# Antibody variants against a peptidylprolyl isomerase

The site on this peptidylprolyl isomerase combines an aromatic, hydrophobic pocket with a rim of loops and short helices that carry both acids and bases. A binder has to cover nonpolar surface while finding partners for the charges and backbone groups that it shields from water.

Target sequence: MKFTTLTVGALFLVAQVMAYDAPKELIIDVISKPENCKVVTKAGDKLSMHYTGTLHKNGEQFDSSLNRAGTFDFTFGIGQVIKGWDQGLVDMCAGEKRKLTIPAELGYGGRSMGAKLPANSALVFDVELIKINGKDYKDEL

Starting antibody Fv: VH: QVQLVQSGAEVKKPGASVKVSCKAFGYTPAFNLIHWVRQAPGQGLEWVGWIDTGEGRTRYAQKFQGRVTMTRDTSISTAYMELSRLRSDDTAVYYCARSKFLSPTTFDSWGQGTMVTVSS VL: DIQMTQSPSSVSASVGDRVTIACQASQYIGDVLNWYQQRPGKAPQLLIYAASQLHSGVPSRFSGSGSGTDFTLTINSLQPEDFATYYCQQGRAFPLTFGGGTKLEIK

A model of the two together, with the target as the first chain:
Amino acid sequence: MKFTTLTVGALFLVAQVMAYDAPKELIIDVISKPENCKVVTKAGDKLSMHYTGTLHKNGEQFDSSLNRAGTFDFTFGIGQVIKGWDQGLVDMCAGEKRKLTIPAELGYGGRSMGAKLPANSALVFDVELIKINGKDYKDEL
Amino acid sequence: QVQLVQSGAEVKKPGASVKVSCKAFGYTPAFNLIHWVRQAPGQGLEWVGWIDTGEGRTRYAQKFQGRVTMTRDTSISTAYMELSRLRSDDTAVYYCARSKFLSPTTFDSWGQGTMVTVSS
Amino acid sequence: DIQMTQSPSSVSASVGDRVTIACQASQYIGDVLNWYQQRPGKAPQLLIYAASQLHSGVPSRFSGSGSGTDFTLTINSLQPEDFATYYCQQGRAFPLTFGGGTKLEIK
Repeated sequence: MKFTTLTVGALFLVAQVMAYDAPKELIIDVISKPENCKVVTKAGDKLSMHYTGTLHKNGEQFDSSLNRAGTFDFTFGIGQVIKGWDQGLVDMCAGEKRKLTIPAELGYGGRSMGAKLPANSALVFDVELIKINGKDYKDEL
Repeated sequence: QVQLVQSGAEVKKPGASVKVSCKAFGYTPAFNLIHWVRQAPGQGLEWVGWIDTGEGRTRYAQKFQGRVTMTRDTSISTAYMELSRLRSDDTAVYYCARSKFLSPTTFDSWGQGTMVTVSS
Repeated sequence: DIQMTQSPSSVSASVGDRVTIACQASQYIGDVLNWYQQRPGKAPQLLIYAASQLHSGVPSRFSGSGSGTDFTLTINSLQPEDFATYYCQQGRAFPLTFGGGTKLEIK
């Protein structure tokens, strides 16, 4: 009984471990907005938002308004939310969608908000502005 | 305008447990943290922990780990703090306070406080 | 844990006076500092958040300043309702911690 052993030459691929490169600054990407945007956000406006937050490092979701009842409502531009939101939601129309890439210091900083949201996490928020001062996109037409 | 209304004063013996309630009016539980903060006679304010009333997740100060349990009932907008194996140095006014999840360390509404007295 | 030190522990003042209360953190906290007013027999109430931002409905005679480790609450032109105990609180790290309080008494 003959055993033929084929030795395949090993291709050495040195996988370089890439160091995680956290974002250094806020990045604002407008994903879509209504064509006839006449009213935009200003400081003091009451906003109703949908959001999904993910970790920049690995894309894992830590929170979503879609898993909670209703929209997240707050007063914009006066420090009632993380700094990345107050800076990233300027000049935004009702019905507009944005992606915000937020460095840790403009997010929760050194505070862990549970196992899914470790300390010093850079964040990605997909946001949709539903209402400005109780008025949605259709009300602004 | 958020209003927080707490349960009445309690007198307990050492080794017992106490459960304090905090009923909220004028908000939905979906996006809020309810914190518990106590104030012993002649002492400062001491943070006990928080509960996310939308999701039910909790965080406790290490000093209270293993003795405190925070829960909520979203159908009646009520948060609870239970402290077990009470000691005389647990005598304090216990406050509930609200923060928004996206501003988690600013207490923008407070309950009236619940006096818990632990004595033999 | 981050320790918060307030000074003075008490101050006597008259209506119309200007009062300054100091708060110092044992570690860098950026601007993540809140001020609360507690009237006798009442719960604390938020005055100032993010070191300098007035909470809704708080009179403009209250102001906050500072960053890093050193913070100040200033009350201009004291009113009778301002006689209370004032607490600072850091929100940079858990556990959340408060200053020891400053009792403001009428002279």

All structures and binding outcomes here are computed predictions, and none has been measured in an assay. Numbering is sequential along each chain and follows no antibody scheme. Binder residues carry VH or VL, and residues without a prefix belong to the target. Each design adds a mutation to the running best, which is initially the starting Fv.

## VL R92K

VL R92, in CDR-L3, forms a salt bridge with E105. With lysine in its place, the predicted hold on the target is neither tighter nor looser, and arginine stays. The lysine gives up the bridge and only grazes R111, while VH F101 gains contacts with Y108 and L117. Either the bridge contributes little or changes elsewhere offset its loss.

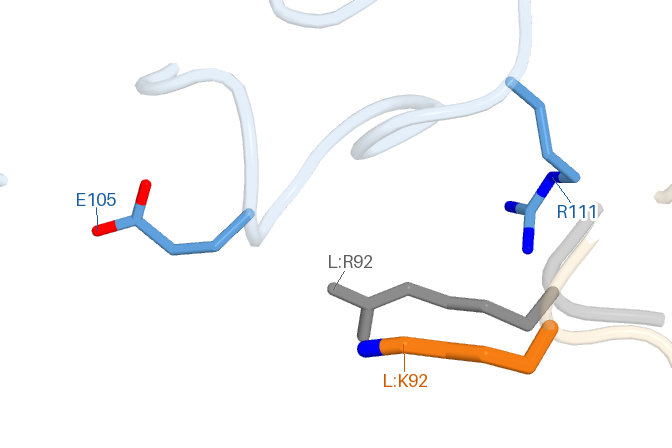
VL R92K beside E105 and R111, with the old side chain in gray, the new one in orange and target residues in blue. These views use one predicted model apiece and draw its polar contacts as dashes; only those that persist from model to model count as bonds in the text.

## VH P104W

VH P104, in CDR-H3, rests against Y108 and M113. Tryptophan here gives a far worse predicted binder and is set aside. The variant cannot be placed reliably on the target, so its contacts are unknown. The indole may be too large for the space, and the loop may also depend on proline's rigidity.

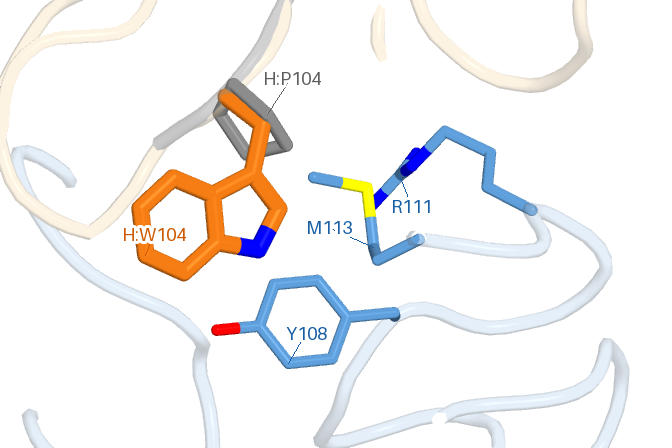
VH P104W laid onto the earlier design's pose, with Y108, R111 and M113.

## VH L102Y

VH L102 reaches from CDR-H3 into the pocket of Y51, F72, V81, I82, W85 and F125, and its backbone hydrogen-bonds to that of I82. The binder is altered to carry tyrosine here. Its predicted grip is thereby greatly loosened, and leucine stays. No dependable binding geometry emerges. A longer, rigid ring with a hydroxyl probably fits poorly where a branched hydrocarbon sits.

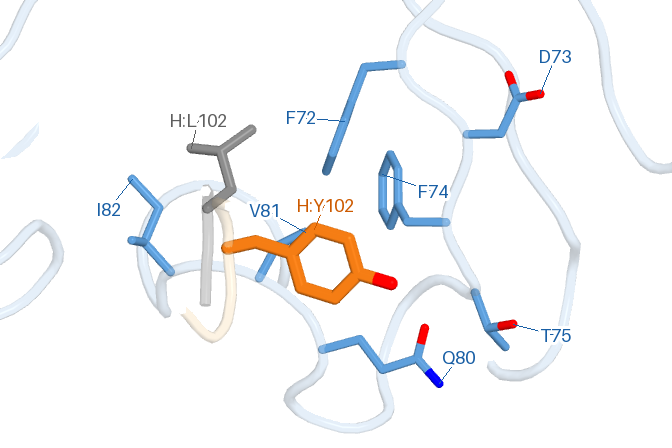
VH L102Y laid onto the earlier design's pose, near F72, Q80, V81 and I82.

## VL F94L

VL F94, in CDR-L3, lies along R111, S112 and M113. The computed outcome for leucine, compared with the running best, is a large loss, and the mutation is dropped. The modelled complex is too uncertain to yield contacts. Since leucine is also hydrophobic, the loss suggests that this target loop needs the reach or flat face of an aromatic ring.

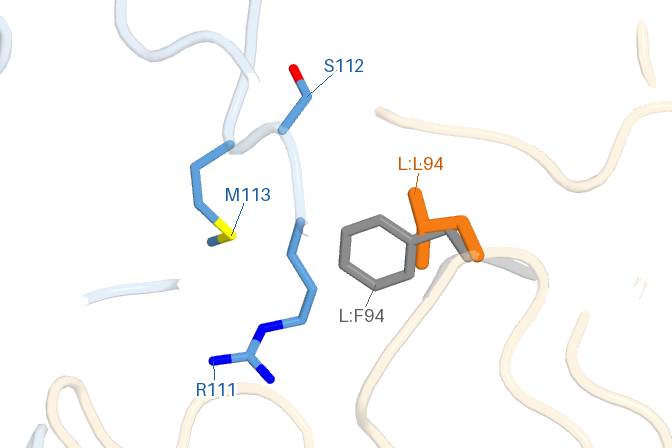
VL F94L laid onto the earlier design's pose, with R111, S112 and M113.

## VH F31R

VH F31, in CDR-H1, touches Y51, S65, R68, G70, T71 and F72. Upon its mutation to arginine, the complex is predicted to form far more readily, and this design becomes the running best.

The arginine forms a salt bridge with D63 and a hydrogen bond to the backbone of F62. Nearby, VH A30 now meets F72 and VH F101 meets F62. VH D52 loses its bridge to R68, but VH E55 no longer sits close to the like charge of D63. The likely benefit is a cationic partner for the target's acid, which appears to be worth more than the ring's broad contact with a partly polar surface.

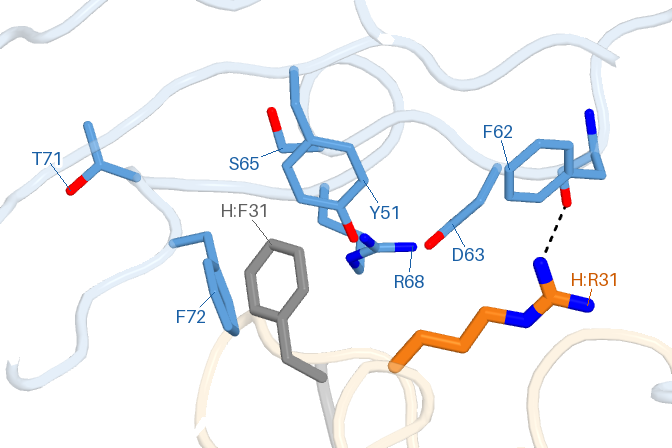
VH F31R among Y51, F62, D63, R68 and F72.

## VH L102G

In the running best, VH L102 contacts Y51, F72, W85 and F125 and keeps its backbone bond to I82. Relative to that design, glycine makes the Fv a far poorer predicted binder, so leucine is retained. The variant's position on the target is unresolved. Removing the side chain presumably empties the pocket and makes the loop more flexible.

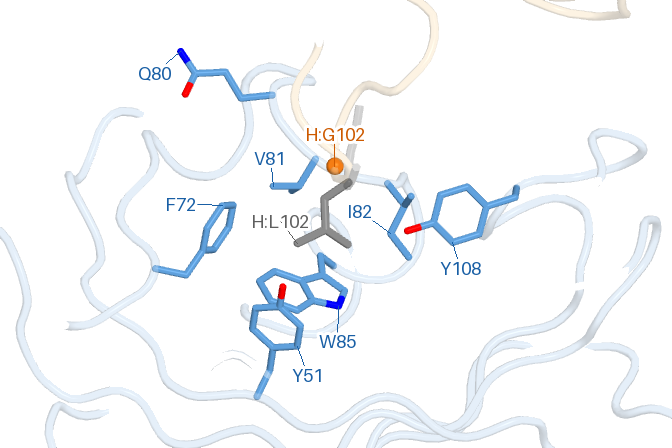
VH L102G laid onto the earlier design's pose, with Y51, F72, I82 and W85.

## VL G91D

VL G91, in CDR-L3, hydrogen-bonds to R111 through its backbone. With aspartate here, the predicted hold is far looser, and glycine stays. The backbone bond survives, but the acid forms no salt bridge with R111, and neighboring VL R92 loses its bonds to E105 and R111. An added side chain may distort the loop or bury an unpaired charge, even with an arginine close by.

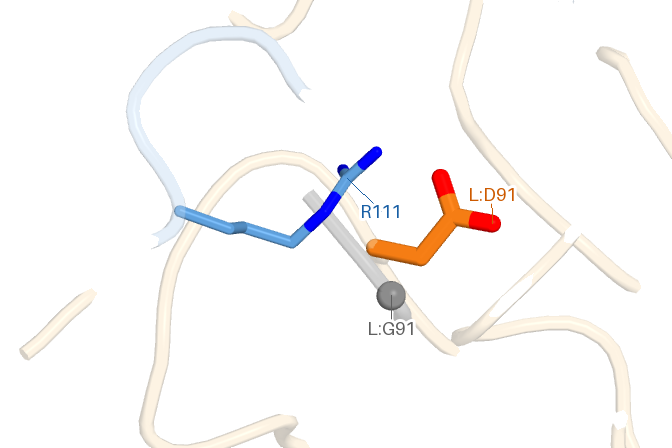
VL G91D beside R111.

## VL Q53W

VL Q53, in CDR-L2, leans against I78. Tryptophan here gives essentially no change in predicted binding and is not carried forward. The indole touches the same isoleucine and reaches no further partner, so its extra surface probably goes unused.

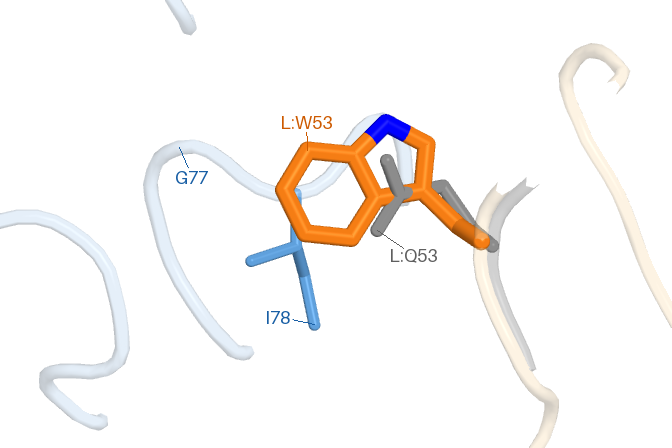
VL Q53W beside G77 and I78.

## VL F94W

VL F94 contacts R111 and M113 in the running best. The binder is altered by placing tryptophan here. Its predicted grip is thereby greatly tightened, and the design becomes the running best, with VH F31R retained.

The indole lies against R111 and hydrogen-bonds to the backbone of S112, although the M113 contact is gone. Tryptophan probably suits this loop because it keeps the aromatic face that leucine lacks and adds an NH donor that phenylalanine cannot offer.

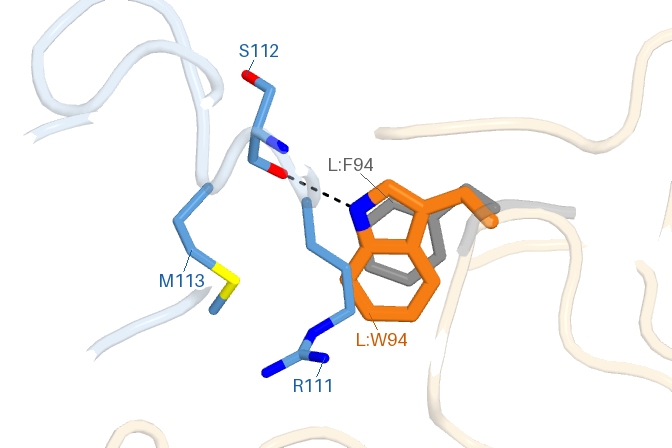
VL F94W with R111, S112 and M113.

## VH G54E

VH G54, in CDR-H2, has no consistent contact with the target. Compared with the running best, the computed outcome for glutamate is a gain, and the mutation is carried forward.

The new carboxylate forms a salt bridge with R68. There are costs: it sits near the like charge of D63, while VH R31 comes close to R68 and loses its packing against D63. The new ion pair seems to outweigh these, perhaps because the acids and bases of the two proteins balance as a cluster.

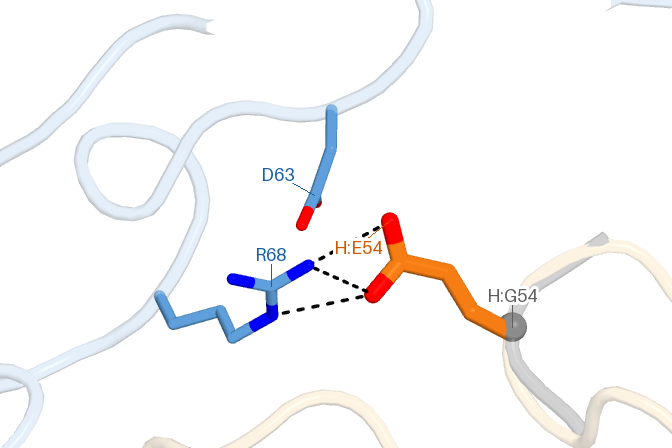
VH G54E with D63 and R68.

## VH T105N

VH T105, in CDR-H3, sits against R111. Upon mutation to asparagine, the complex is expected to form about as readily, and threonine stays. The amide hydrogen-bonds to R111, but the backbone bond from VL R92 to that arginine disappears, as does the bond from VL Y49 to Q80. The exchange may simply cancel out.

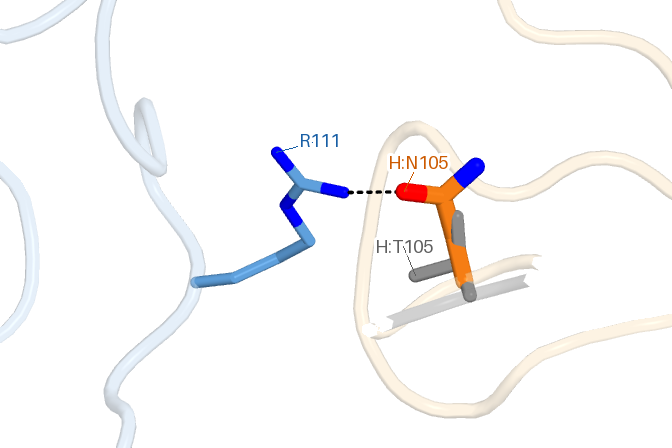
VH T105N beside R111.

## VL D31E

VL D31, in CDR-L1, makes a salt bridge with K83. Relative to the running best, glutamate makes the Fv an equivalent predicted binder, and aspartate is kept. The longer acid finds no lasting partner. That the bridge can go without evident cost suggests that it contributes little, as is common for ion pairs exposed to water.

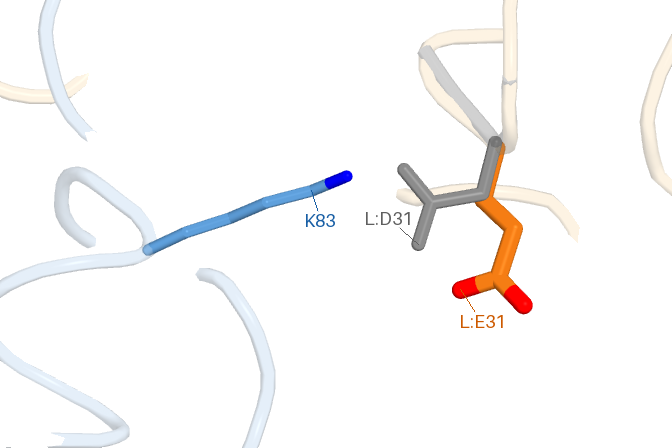
VL D31E beside K83.

## VH W50Y

VH W50, in CDR-H2, lies against M113. With tyrosine in its place, the modelled hold is neither tighter nor looser, and the running best stands. The smaller ring only brushes S112 and M113. Close contact from this position may be dispensable because CDR-H3 also covers the methionine.

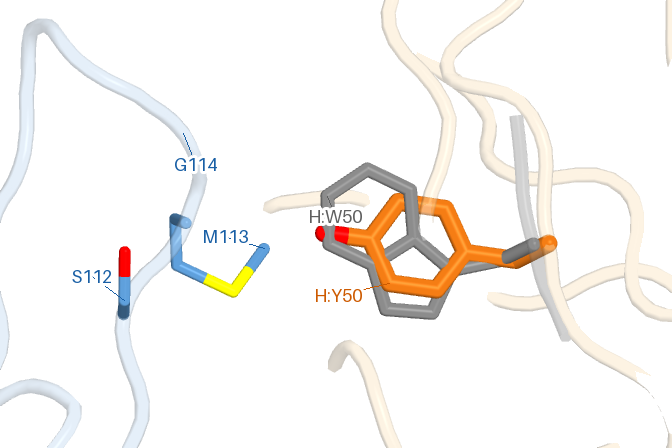
VH W50Y with S112, M113 and G114.

## VH L102R

VH L102 occupies the pocket of Y51, F72, W85 and F125, with its backbone bonded to I82. Arginine here gives a far worse predicted binder and is rejected. The Fv docks differently, with the arginine touching I130 and forming salt bridges with E128 and D136. The hydrophobic pocket probably cannot accommodate the charge. The new bridges belong to another binding mode and evidently do not replace what is lost.

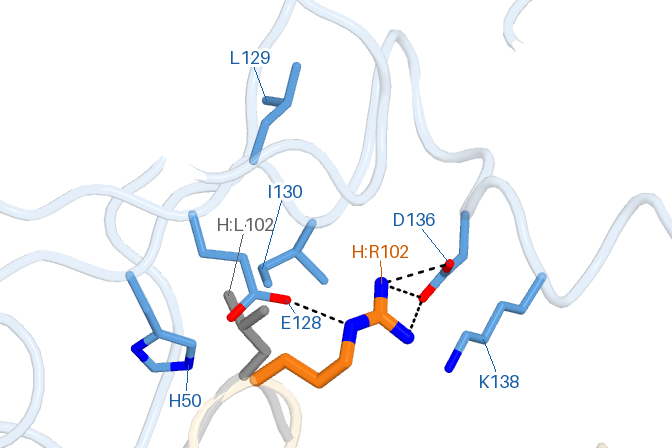
VH L102R with the old binder laid onto the new pose, near E128, I130 and D136.

## VH Y27R

VH Y27, in CDR-H1, touches A69 and hydrogen-bonds to its backbone. The binder is altered to carry arginine here. Its predicted grip stays about as it was, and tyrosine is retained. The arginine has no persistent contact, while VH R31 regains its packing against D63. The A69 contact therefore looks peripheral, or at least easy to offset.

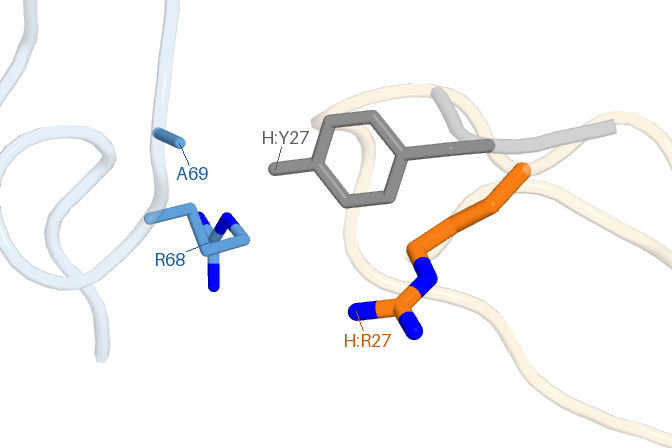
VH Y27R near R68 and A69.

## VH T105S

VH T105 rests against R111 in the running best. The computed outcome for serine, compared with that design, is a wash, so threonine stays. Like asparagine, serine hydrogen-bonds to R111 while VL R92 loses its backbone bond there. In both variants R111 appears to trade partners with no net benefit.

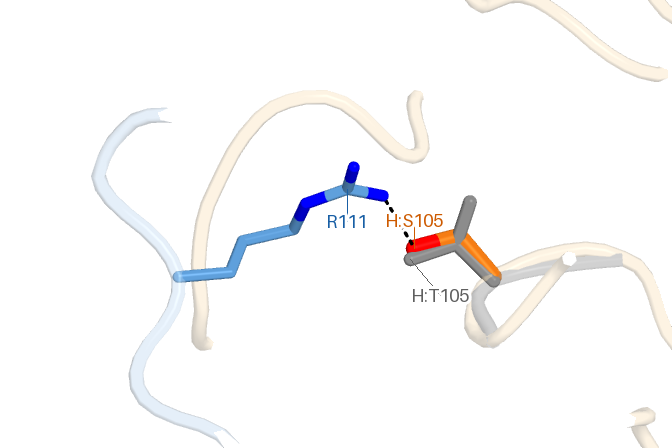
VH T105S beside R111.

## VL Q53R

VL Q53 contacts I78 from CDR-L2. Upon mutation to arginine, the complex is predicted to form about as readily, and glutamine is kept. Arginine maintains the I78 contact, while VL Y49 loses touch with Q80. Glutamine, tryptophan and arginine fare alike, which suggests that this spot has little chemical preference.

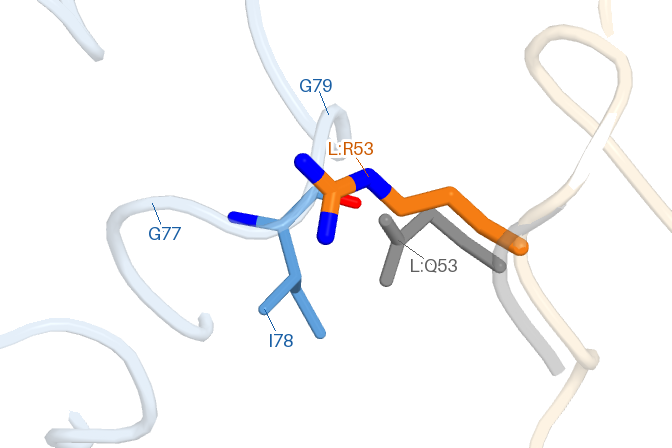
VL Q53R with G77, I78 and G79.

## VH F31R, VH G54E and VL F94W together

The best design overall carries these three mutations. It is predicted to bind far better than the starting Fv, and its interface is modelled with confidence.

Final sequence: VH: QVQLVQSGAEVKKPGASVKVSCKAFGYTPARNLIHWVRQAPGQGLEWVGWIDTEEGRTRYAQKFQGRVTMTRDTSISTAYMELSRLRSDDTAVYYCARSKFLSPTTFDSWGQGTMVTVSS VL: DIQMTQSPSSVSASVGDRVTIACQASQYIGDVLNWYQQRPGKAPQLLIYAASQLHSGVPSRFSGSGSGTDFTLTINSLQPEDFATYYCQQGRAWPLTFGGGTKLEIK

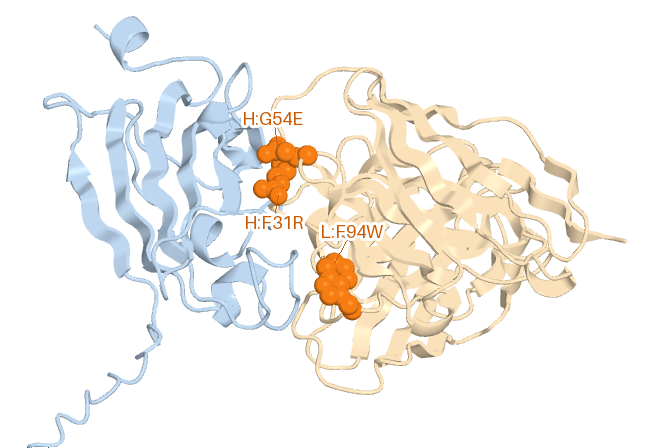
The whole final complex, with the target in pale blue, the binder in pale orange and the side chains of VH F31R, VH G54E and VL F94W as orange spheres.

## What this target wants from a binder

The predictions favor a hydrophobic CDR-H3 at the center of the interface. VH L102 fills the aromatic pocket and bonds to the backbone of I82, while compact VH P104 fits against Y108 and M113. VH F101 lies across the adjoining surface, although no variant tests it.

Around that core, they favor polar groups matched to particular partners: arginine at VH 31 for D63 and the F62 backbone, and glutamate at VH 54 for R68. At VL 94 they favor an aromatic ring, best of all tryptophan, which lies against R111 and bonds to the S112 backbone. The substitutions tried at VH 27, VH 50, VH 105, VL 31, VL 53 and VL 92 leave predicted binding about level, even when a hydrogen bond or salt bridge comes or goes.

The predictions argue against emptying the pocket at VH 102 or presenting it with tyrosine or arginine. They also disfavor a bulky ring in place of VH P104, leucine in place of the aromatic at VL 94, and an acid in place of VL G91.